# Reshaping a minibinder against a Streptomyces CdiI domain protein

Our target was a CdiI C-terminal domain-containing protein from Streptomyces. Its binding site was a patch of strands, with aromatic and other greasy side chains bordered by polar loops and an acidic stretch of helix. Every structure and outcome here was computed, and no affinity was measured in an experiment.

The target sequence: MPSKAVGRIRIGEFTETFLMDLSFWTVDDYRRSWDGALRKLEEAENSTSCLIASITDPAASNFISCWPMYRDGEEVYVQNSIIFLDELHERFNPQEPGRYVEARSSVDEDGNRISEWSTSTSQVRRFRASAWGR

The starting binder, 66 residues long: MREFKNEKEMISYIKKLLKEIKKSKNKKLKSKFEELFKFLEEYGVINIMSKQLVNTMEKLVKKAKK

In silico complex, binder last:
């Protein structure tokens, strides 16, 4: 049984791989979470959602790796982030990962630029219709 | 975000950060660093995710020095 998997994400012209921990979630768990996160973007014109890239047991782990998504009308902006679970104001609920991402910003607290890519809601809709995971 | 020209340069920087975090008395910061480091080791690829992990480890070291 593999303990890790490699996922792939494409955002416009940007393509990236990422490591998925399988000790807590199966690949099917990740796919269900991704579909839910993308569905949330389709349901509101100004919304924040989050694709969990890697998660271990939240009761025992320090962080999750994720791709925050920020919808503004027909544009969807995507970043990459680490969320430390002990810094949250509530217990992490993996069914609603968008609740824990910070407001969209172009710079972090140290003044460093935050890498960001964009796509459209039509591209998200096409992806969901194909039922692709990873 | 810090840029590295090759894997050797990134590994060298991570080793420097590891030495610094080992000096800290803050068990939580050391635990966060250790978990990030293990995740990065398992991945082993220089891309945006690995750079984000290194950036996060650097921030933990800065906190540990305070």

The binder met the site mainly through its second and third helices. Each step altered the working design, meaning the best one so far, and was compared with it. The changes were always in the binder.

## Lysine 32 to arginine

Following the change of lysine 32 to arginine, the complex was predicted to be less stable. Lys32, in the second helix, had rested on the target's Asn62 and Phe84 and formed salt bridges with Asp86 and Glu87. Arginine kept the bridges but left Asn62, as did the binder's Ser31. The bulkier tip perhaps fitted less well, and lysine stayed.

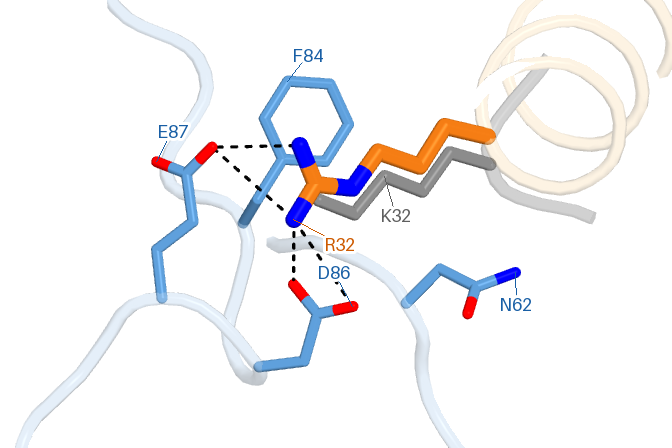
Lysine 32 to arginine by the target's Asn62, Phe84, Asp86 and Glu87, with the old side chain gray, the new orange and target residues blue. Here and below, any dashes link polar atoms that lie close in one sampled model; the text goes by what most predictions agree on, which may be fewer bonds.

## Asparagine 47 to serine, methionine 49 to isoleucine

Here asparagine 47 to serine with methionine 49 to isoleucine kept predicted binding steady. In the loop between the helices, serine gave up a hydrogen bond to the target's Thr17 backbone. Just inside the third helix, isoleucine kept methionine's contacts with the target's Glu16 and Phe18 and added Trp67. Loss and gain may have cancelled, and neither change was kept.

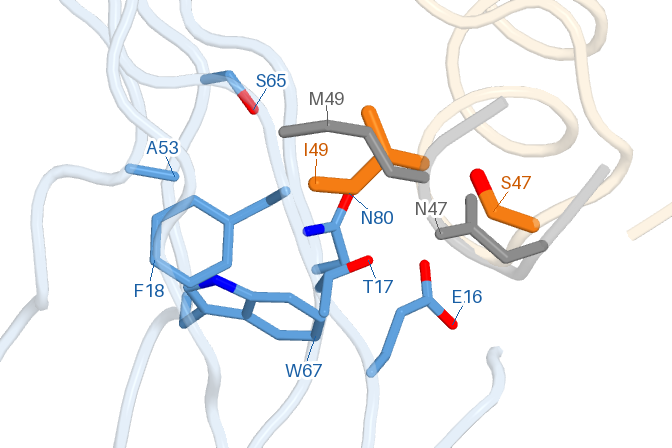
Asparagine 47 to serine and methionine 49 to isoleucine near the target's Glu16, Thr17, Phe18 and Trp67.

## Lysine 62 to alanine, lysine 63 to serine

For lysine 62 to alanine with lysine 63 to serine, computed binding moved neither up nor down. Late in the third helix, Lys62 had grazed the target's Asp110 and Lys63 had paired with Glu87. Neither replacement held a lasting contact, suggesting that these outlying charges contributed little. The working design stood.

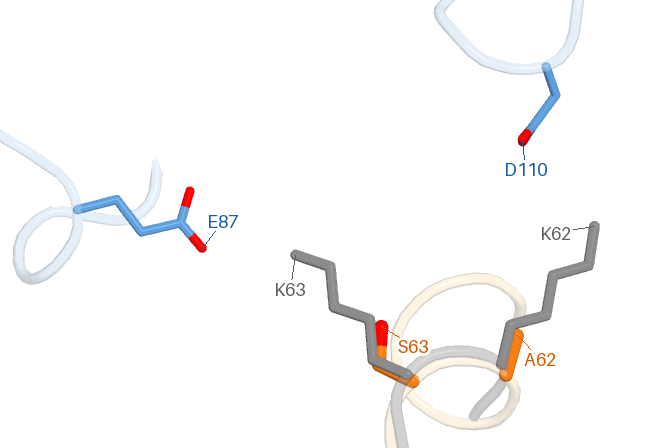
Lysine 62 to alanine and lysine 63 to serine near the target's Glu87 and Asp110.

## Serine 31 to leucine

The serine 31 to leucine variant was predicted to reduce affinity. Serine had hydrogen-bonded to the target's Asn62, which leucine's side chain could not do. The binder's Lys32 and Glu35 also lost contacts there, so a small polar residue seemed better suited to this loop. Serine remained.

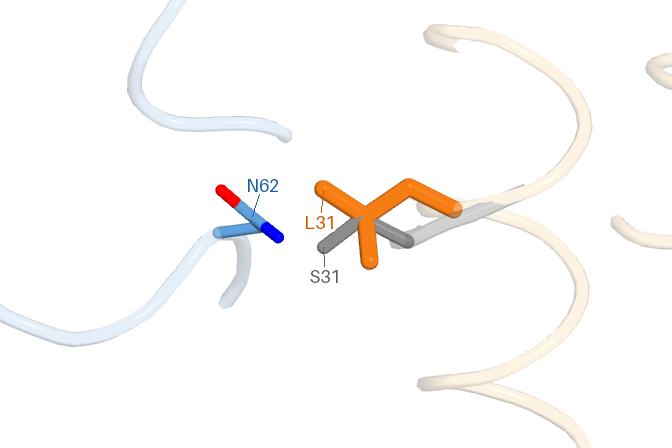
Serine 31 to leucine beside the target's Asn62.

## Glutamate 35 to valine, asparagine 47 to lysine

Glutamate 35 to valine with asparagine 47 to lysine appeared to impair predicted binding severely. Glu35 had hydrogen-bonded to both backbone and side chain of the target's Asn62, and Asn47 to the Thr17 backbone. Valine offered no polar group, but the variant could not be placed reliably, so the cause stayed uncertain. Both changes were dropped.

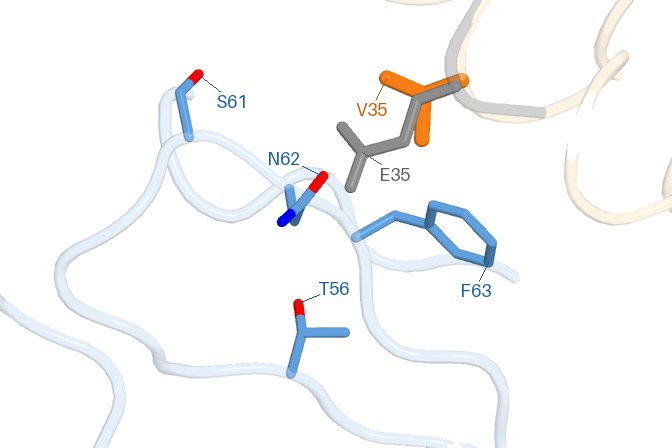
Glutamate 35 to valine near the target's Ser61, Asn62 and Phe63.

## Isoleucine 48 to proline, methionine 49 to glutamine

Following isoleucine 48 to proline and methionine 49 to glutamine, the modelled complex was more stable. Proline kept contact with the target's Glu16 and Trp117, but lost Phe14, Trp67 and a backbone hydrogen bond. Glutamine retained methionine's contacts and added hydrogen bonds to the target's Ser65 and Leu19 backbone.

Proline often suits the start of a helix, and an amide can satisfy polar groups that methionine cannot. Either might have helped, and the pair entered the working design.

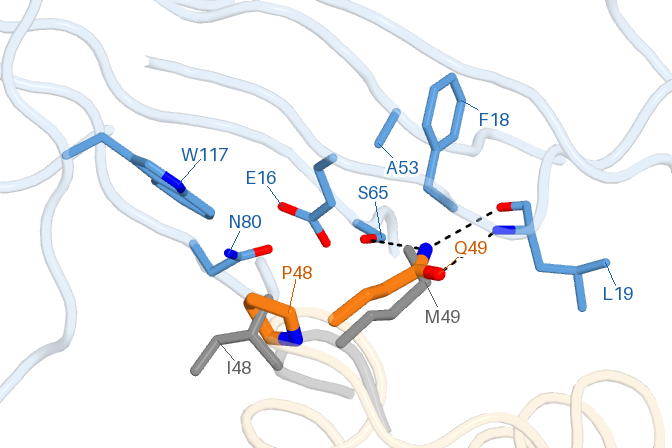
Isoleucine 48 to proline and methionine 49 to glutamine near the target's Glu16, Phe18, Leu19, Ser65 and Trp117.

## Tyrosine 43 to glutamine, asparagine 55 to tyrosine

Here tyrosine 43 to glutamine with asparagine 55 to tyrosine sharply lowered predicted binding. Tyr43, late in the second helix, had covered the target's Phe18 and Leu19 while hydrogen-bonding to the Thr17 and Phe18 backbone. Glutamine made just a hydrogen bond to the Leu19 backbone. In the third helix, Tyr55 leaned on the target's Asn112, which asparagine had only brushed. Losing the ring at 43 may have mattered, though the effects could not be separated. We kept neither.

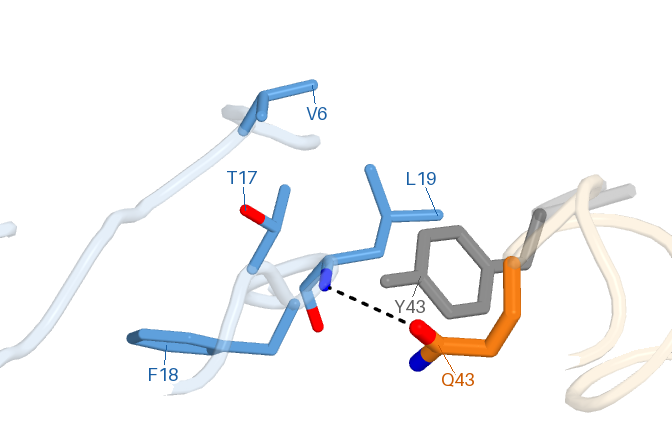
Tyrosine 43 to glutamine beside the target's Thr17, Phe18 and Leu19.

## Leucine 36 to phenylalanine

For leucine 36 to phenylalanine, predicted binding went steeply downward. From the middle of the second helix, leucine had nestled against the target's Phe63 and Phe84. The new ring touched Phe63 and Ile82 but lost Phe84. Greasiness alone was apparently insufficient without the fitting size and shape, and leucine stayed.

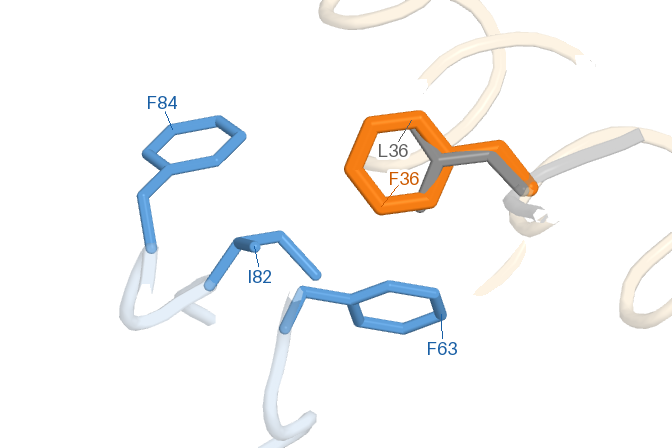
Leucine 36 to phenylalanine among the target's Phe63, Ile82 and Phe84.

## Phenylalanine 39 to arginine, lysine 63 to tyrosine

The variant with phenylalanine 39 to arginine and lysine 63 to tyrosine was predicted to reduce affinity greatly. Phe39 had sat among the target's Lys4, Leu19, Ser54 and Phe63. The binder now docked differently, with arginine skimming Thr17. Tyr63 reached the target's Phe84, Asp86 and Glu87, where lysine had scarcely met Glu87. A charge plausibly suited the largely greasy pocket poorly, but this pair could not prove it and was set aside.

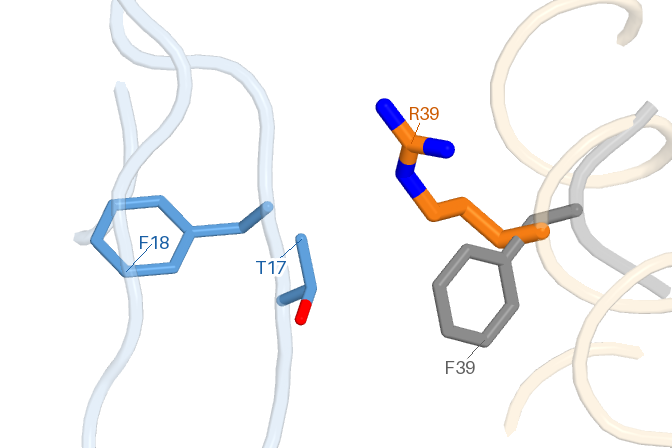
Phenylalanine 39 to arginine near the target's Thr17 and Phe18, with the old binder laid onto the new pose.

## Glutamate 42 to isoleucine, glutamine 49 to methionine

Glutamate 42 to isoleucine with glutamine 49 to methionine appeared to impair computed binding. Isoleucine touched the target's Lys4 and Leu19 but forfeited the salt bridge to Lys4. Methionine lay against Ser65, Trp67 and Asn80, without glutamine's side-chain hydrogen bonds. Both traded polar pairing for packing, seemingly a poor exchange overall, and neither went forward.

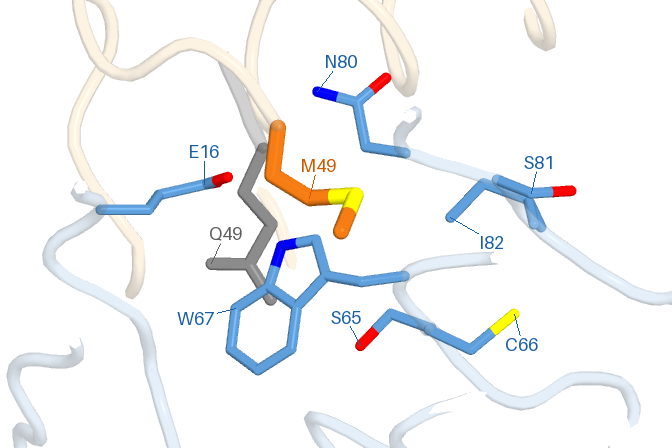
Glutamine 49 to methionine near the target's Glu16, Ser65, Trp67 and Asn80.

## Asparagine 47 to threonine

Following asparagine 47 to threonine, the complex was predicted to be more stable. Asparagine's hydrogen bond to the target's Thr17 backbone vanished, and threonine only brushed Glu16 and Thr17. The contacts did not explain the gain. Threonine may have steadied the start of the third helix, and it joined the working design.

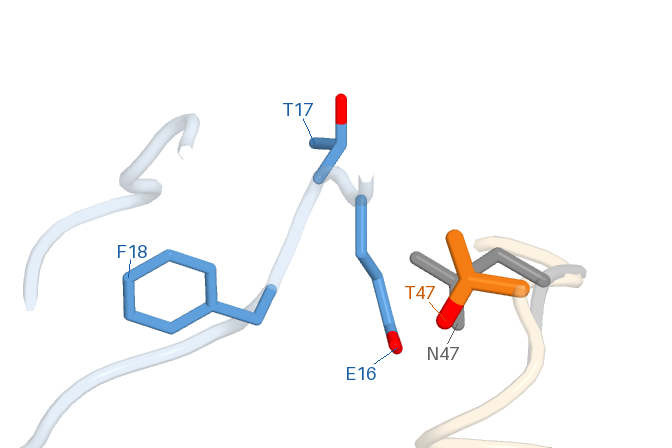
Asparagine 47 to threonine beside the target's Glu16, Thr17 and Phe18.

## Tyrosine 43 to threonine, lysine 62 to asparagine

Here tyrosine 43 to threonine with lysine 62 to asparagine greatly lowered modelled binding. Threonine hardly reached the target's Leu19, abandoning Thr17 and Phe18, while asparagine lost a salt bridge to Asp110. Removing Lys62 had been tolerated in an earlier pair, so suspicion leaned toward the missing tyrosine. Both changes were discarded.

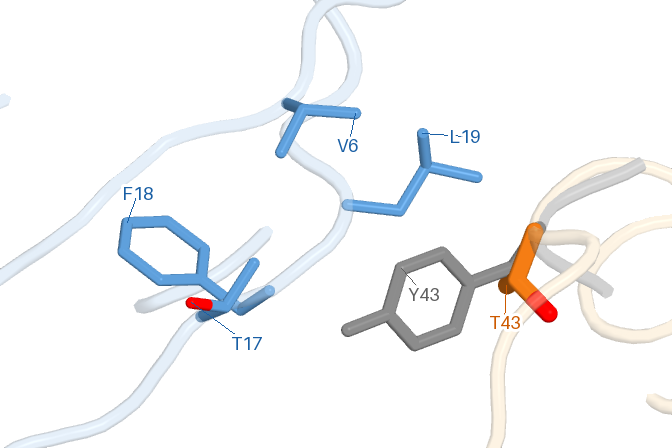
Tyrosine 43 to threonine near the target's Thr17, Phe18 and Leu19.

## Phenylalanine 39 to tryptophan, proline 48 to leucine

For phenylalanine 39 to tryptophan with proline 48 to leucine, predicted binding went far downward. Tryptophan held the target's Leu19 and Phe63 but lost Lys4 and Ser54. Leucine kept Trp117, added Phe14 and Asn80, and made a backbone hydrogen bond to Glu16. An oversized ring or the loss of proline's rigidity could have been responsible. The working design stood.

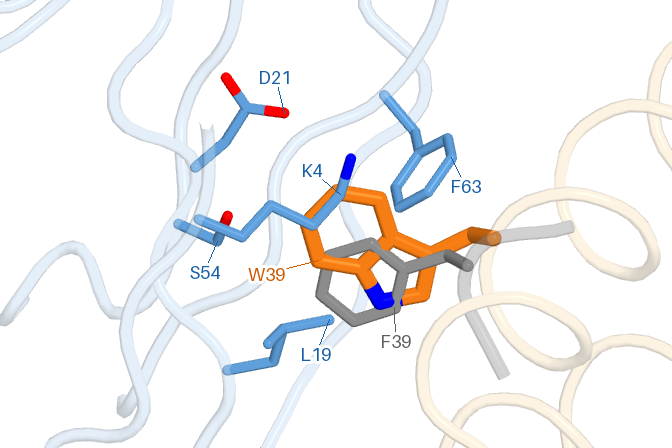
Phenylalanine 39 to tryptophan among the target's Lys4, Leu19, Ser54 and Phe63.

## Tyrosine 43 to glutamine, glutamine 49 to alanine

The variant with tyrosine 43 to glutamine and glutamine 49 to alanine was predicted to reduce affinity by a wide margin. Gln43 engaged only the target's Leu19. Alanine kept the backbone bond to Glu16 and touched Asn80, but lost the hydrogen bonds to Leu19 and Ser65. Both positions left Phe18, probably loosening the hold on that strand. Neither change was retained.

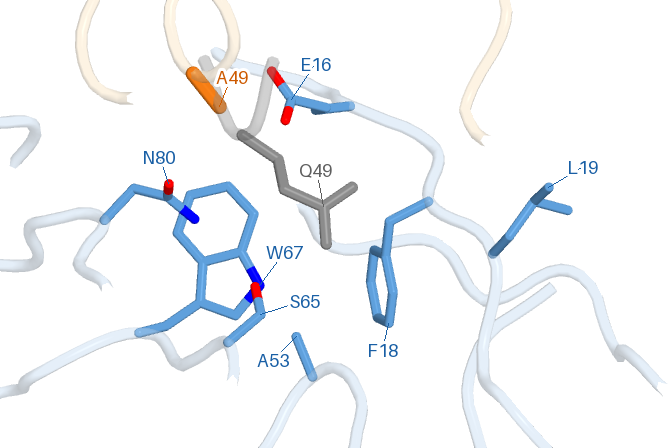
Glutamine 49 to alanine near the target's Glu16, Phe18, Leu19, Ser65 and Asn80.

## Lysine 32 to proline

Lysine 32 to proline appeared to impair predicted binding heavily. Proline touched the target's Asn62 and Phe63 but lost Phe84 and both salt bridges, to Asp86 and Glu87. Unlike Pro48, it lay within a helix, which it may have distorted. Lysine stayed.

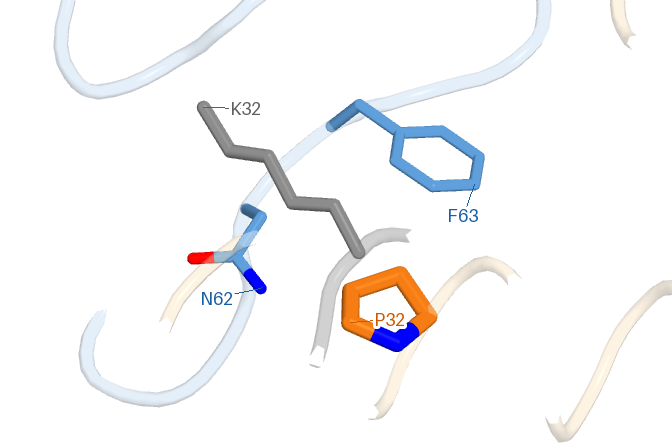
Lysine 32 to proline by the target's Asn62 and Phe63, with the old binder laid onto the new pose.

## Leucine 36 to histidine, phenylalanine 39 to tyrosine

Following leucine 36 to histidine and phenylalanine 39 to tyrosine, the computed complex was much less stable. Histidine kept the target's Phe63 but lost Phe84, as did the binder's Leu60. Tyrosine left the target's Lys4 and gained hydrogen bonds to Ser54 and the Leu19 backbone. Those bonds apparently could not offset more polar groups in a greasy core, and the pair was rejected.

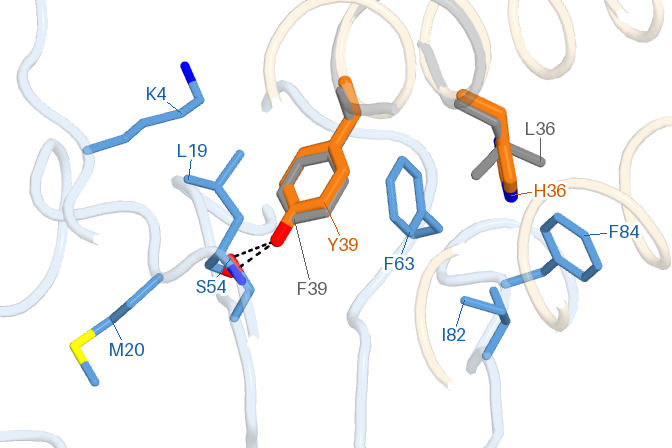
Leucine 36 to histidine and phenylalanine 39 to tyrosine near the target's Leu19, Ser54, Phe63 and Phe84.

## Lysine 28 to glutamate, phenylalanine 39 to glutamate

Here lysine 28 to glutamate with phenylalanine 39 to glutamate drastically lowered predicted binding, and no trustworthy placement emerged. Lys28, early in the second helix, had paired with the target's Asp86, while Phe39 had filled the pocket by Leu19 and Phe63. Charge repulsion and burial of an acid were both plausible causes. Neither change was kept.

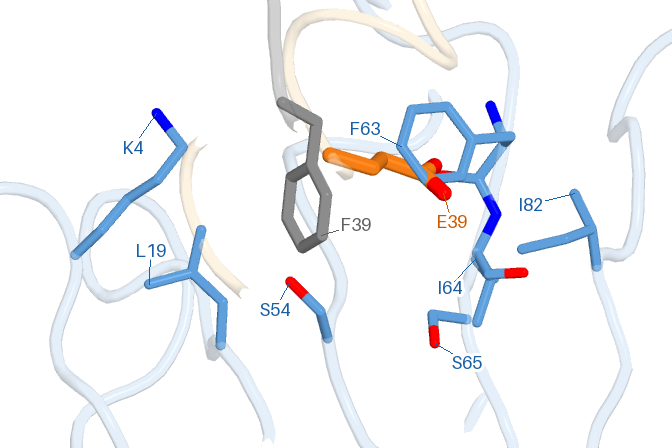
Phenylalanine 39 to glutamate near the target's Lys4, Leu19, Ser54 and Phe63, with the variant laid onto the earlier design's pose.

## What this target wanted

The best design carried asparagine 47 to threonine, isoleucine 48 to proline and methionine 49 to glutamine. It was predicted to bind far better than the start, with a confidently modelled interface.

The final sequence: MREFKNEKEMISYIKKLLKEIKKSKNKKLKSKFEELFKFLEEYGVITPQSKQLVNTMEKLVKKAKK

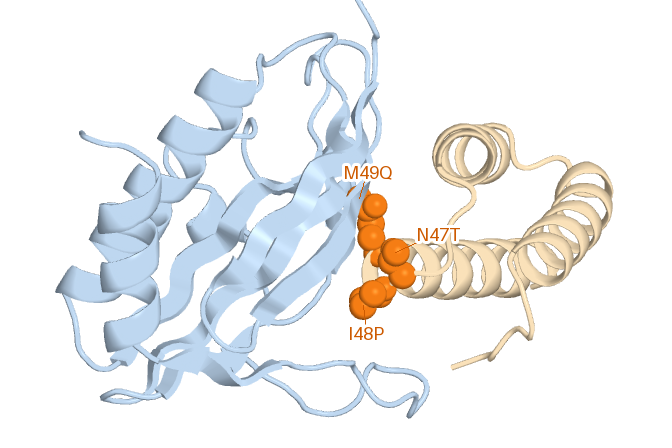
The final complex, with the target pale blue, the binder pale orange and the changed side chains as orange spheres.

The predictions favored a closely fitted core: the binder's Leu36 against the target's Phe63 and Phe84, Phe39 between Leu19 and Phe63, and Tyr43 along Thr17 to Leu19. The evidence for the two aromatics came only from paired changes. The binder's Leu53, Thr56 and Leu60 covered the target's Ile82 and Phe84 but were never varied.

Around that core, the predictions favored polar partners: the binder's Ser31 and Glu35 for the target's Asn62, Lys28 and Lys32 for its acidic helix, and Glu42 for its Lys4. At the start of the third helix, they preferred threonine, then proline together with a hydrogen-bonding glutamine. The binder's lysines 62 and 63 seemed dispensable.

They argued against extra bulk or charge in the core, losing the ring at 43, replacing polar partners with greasy ones, and proline within the second helix.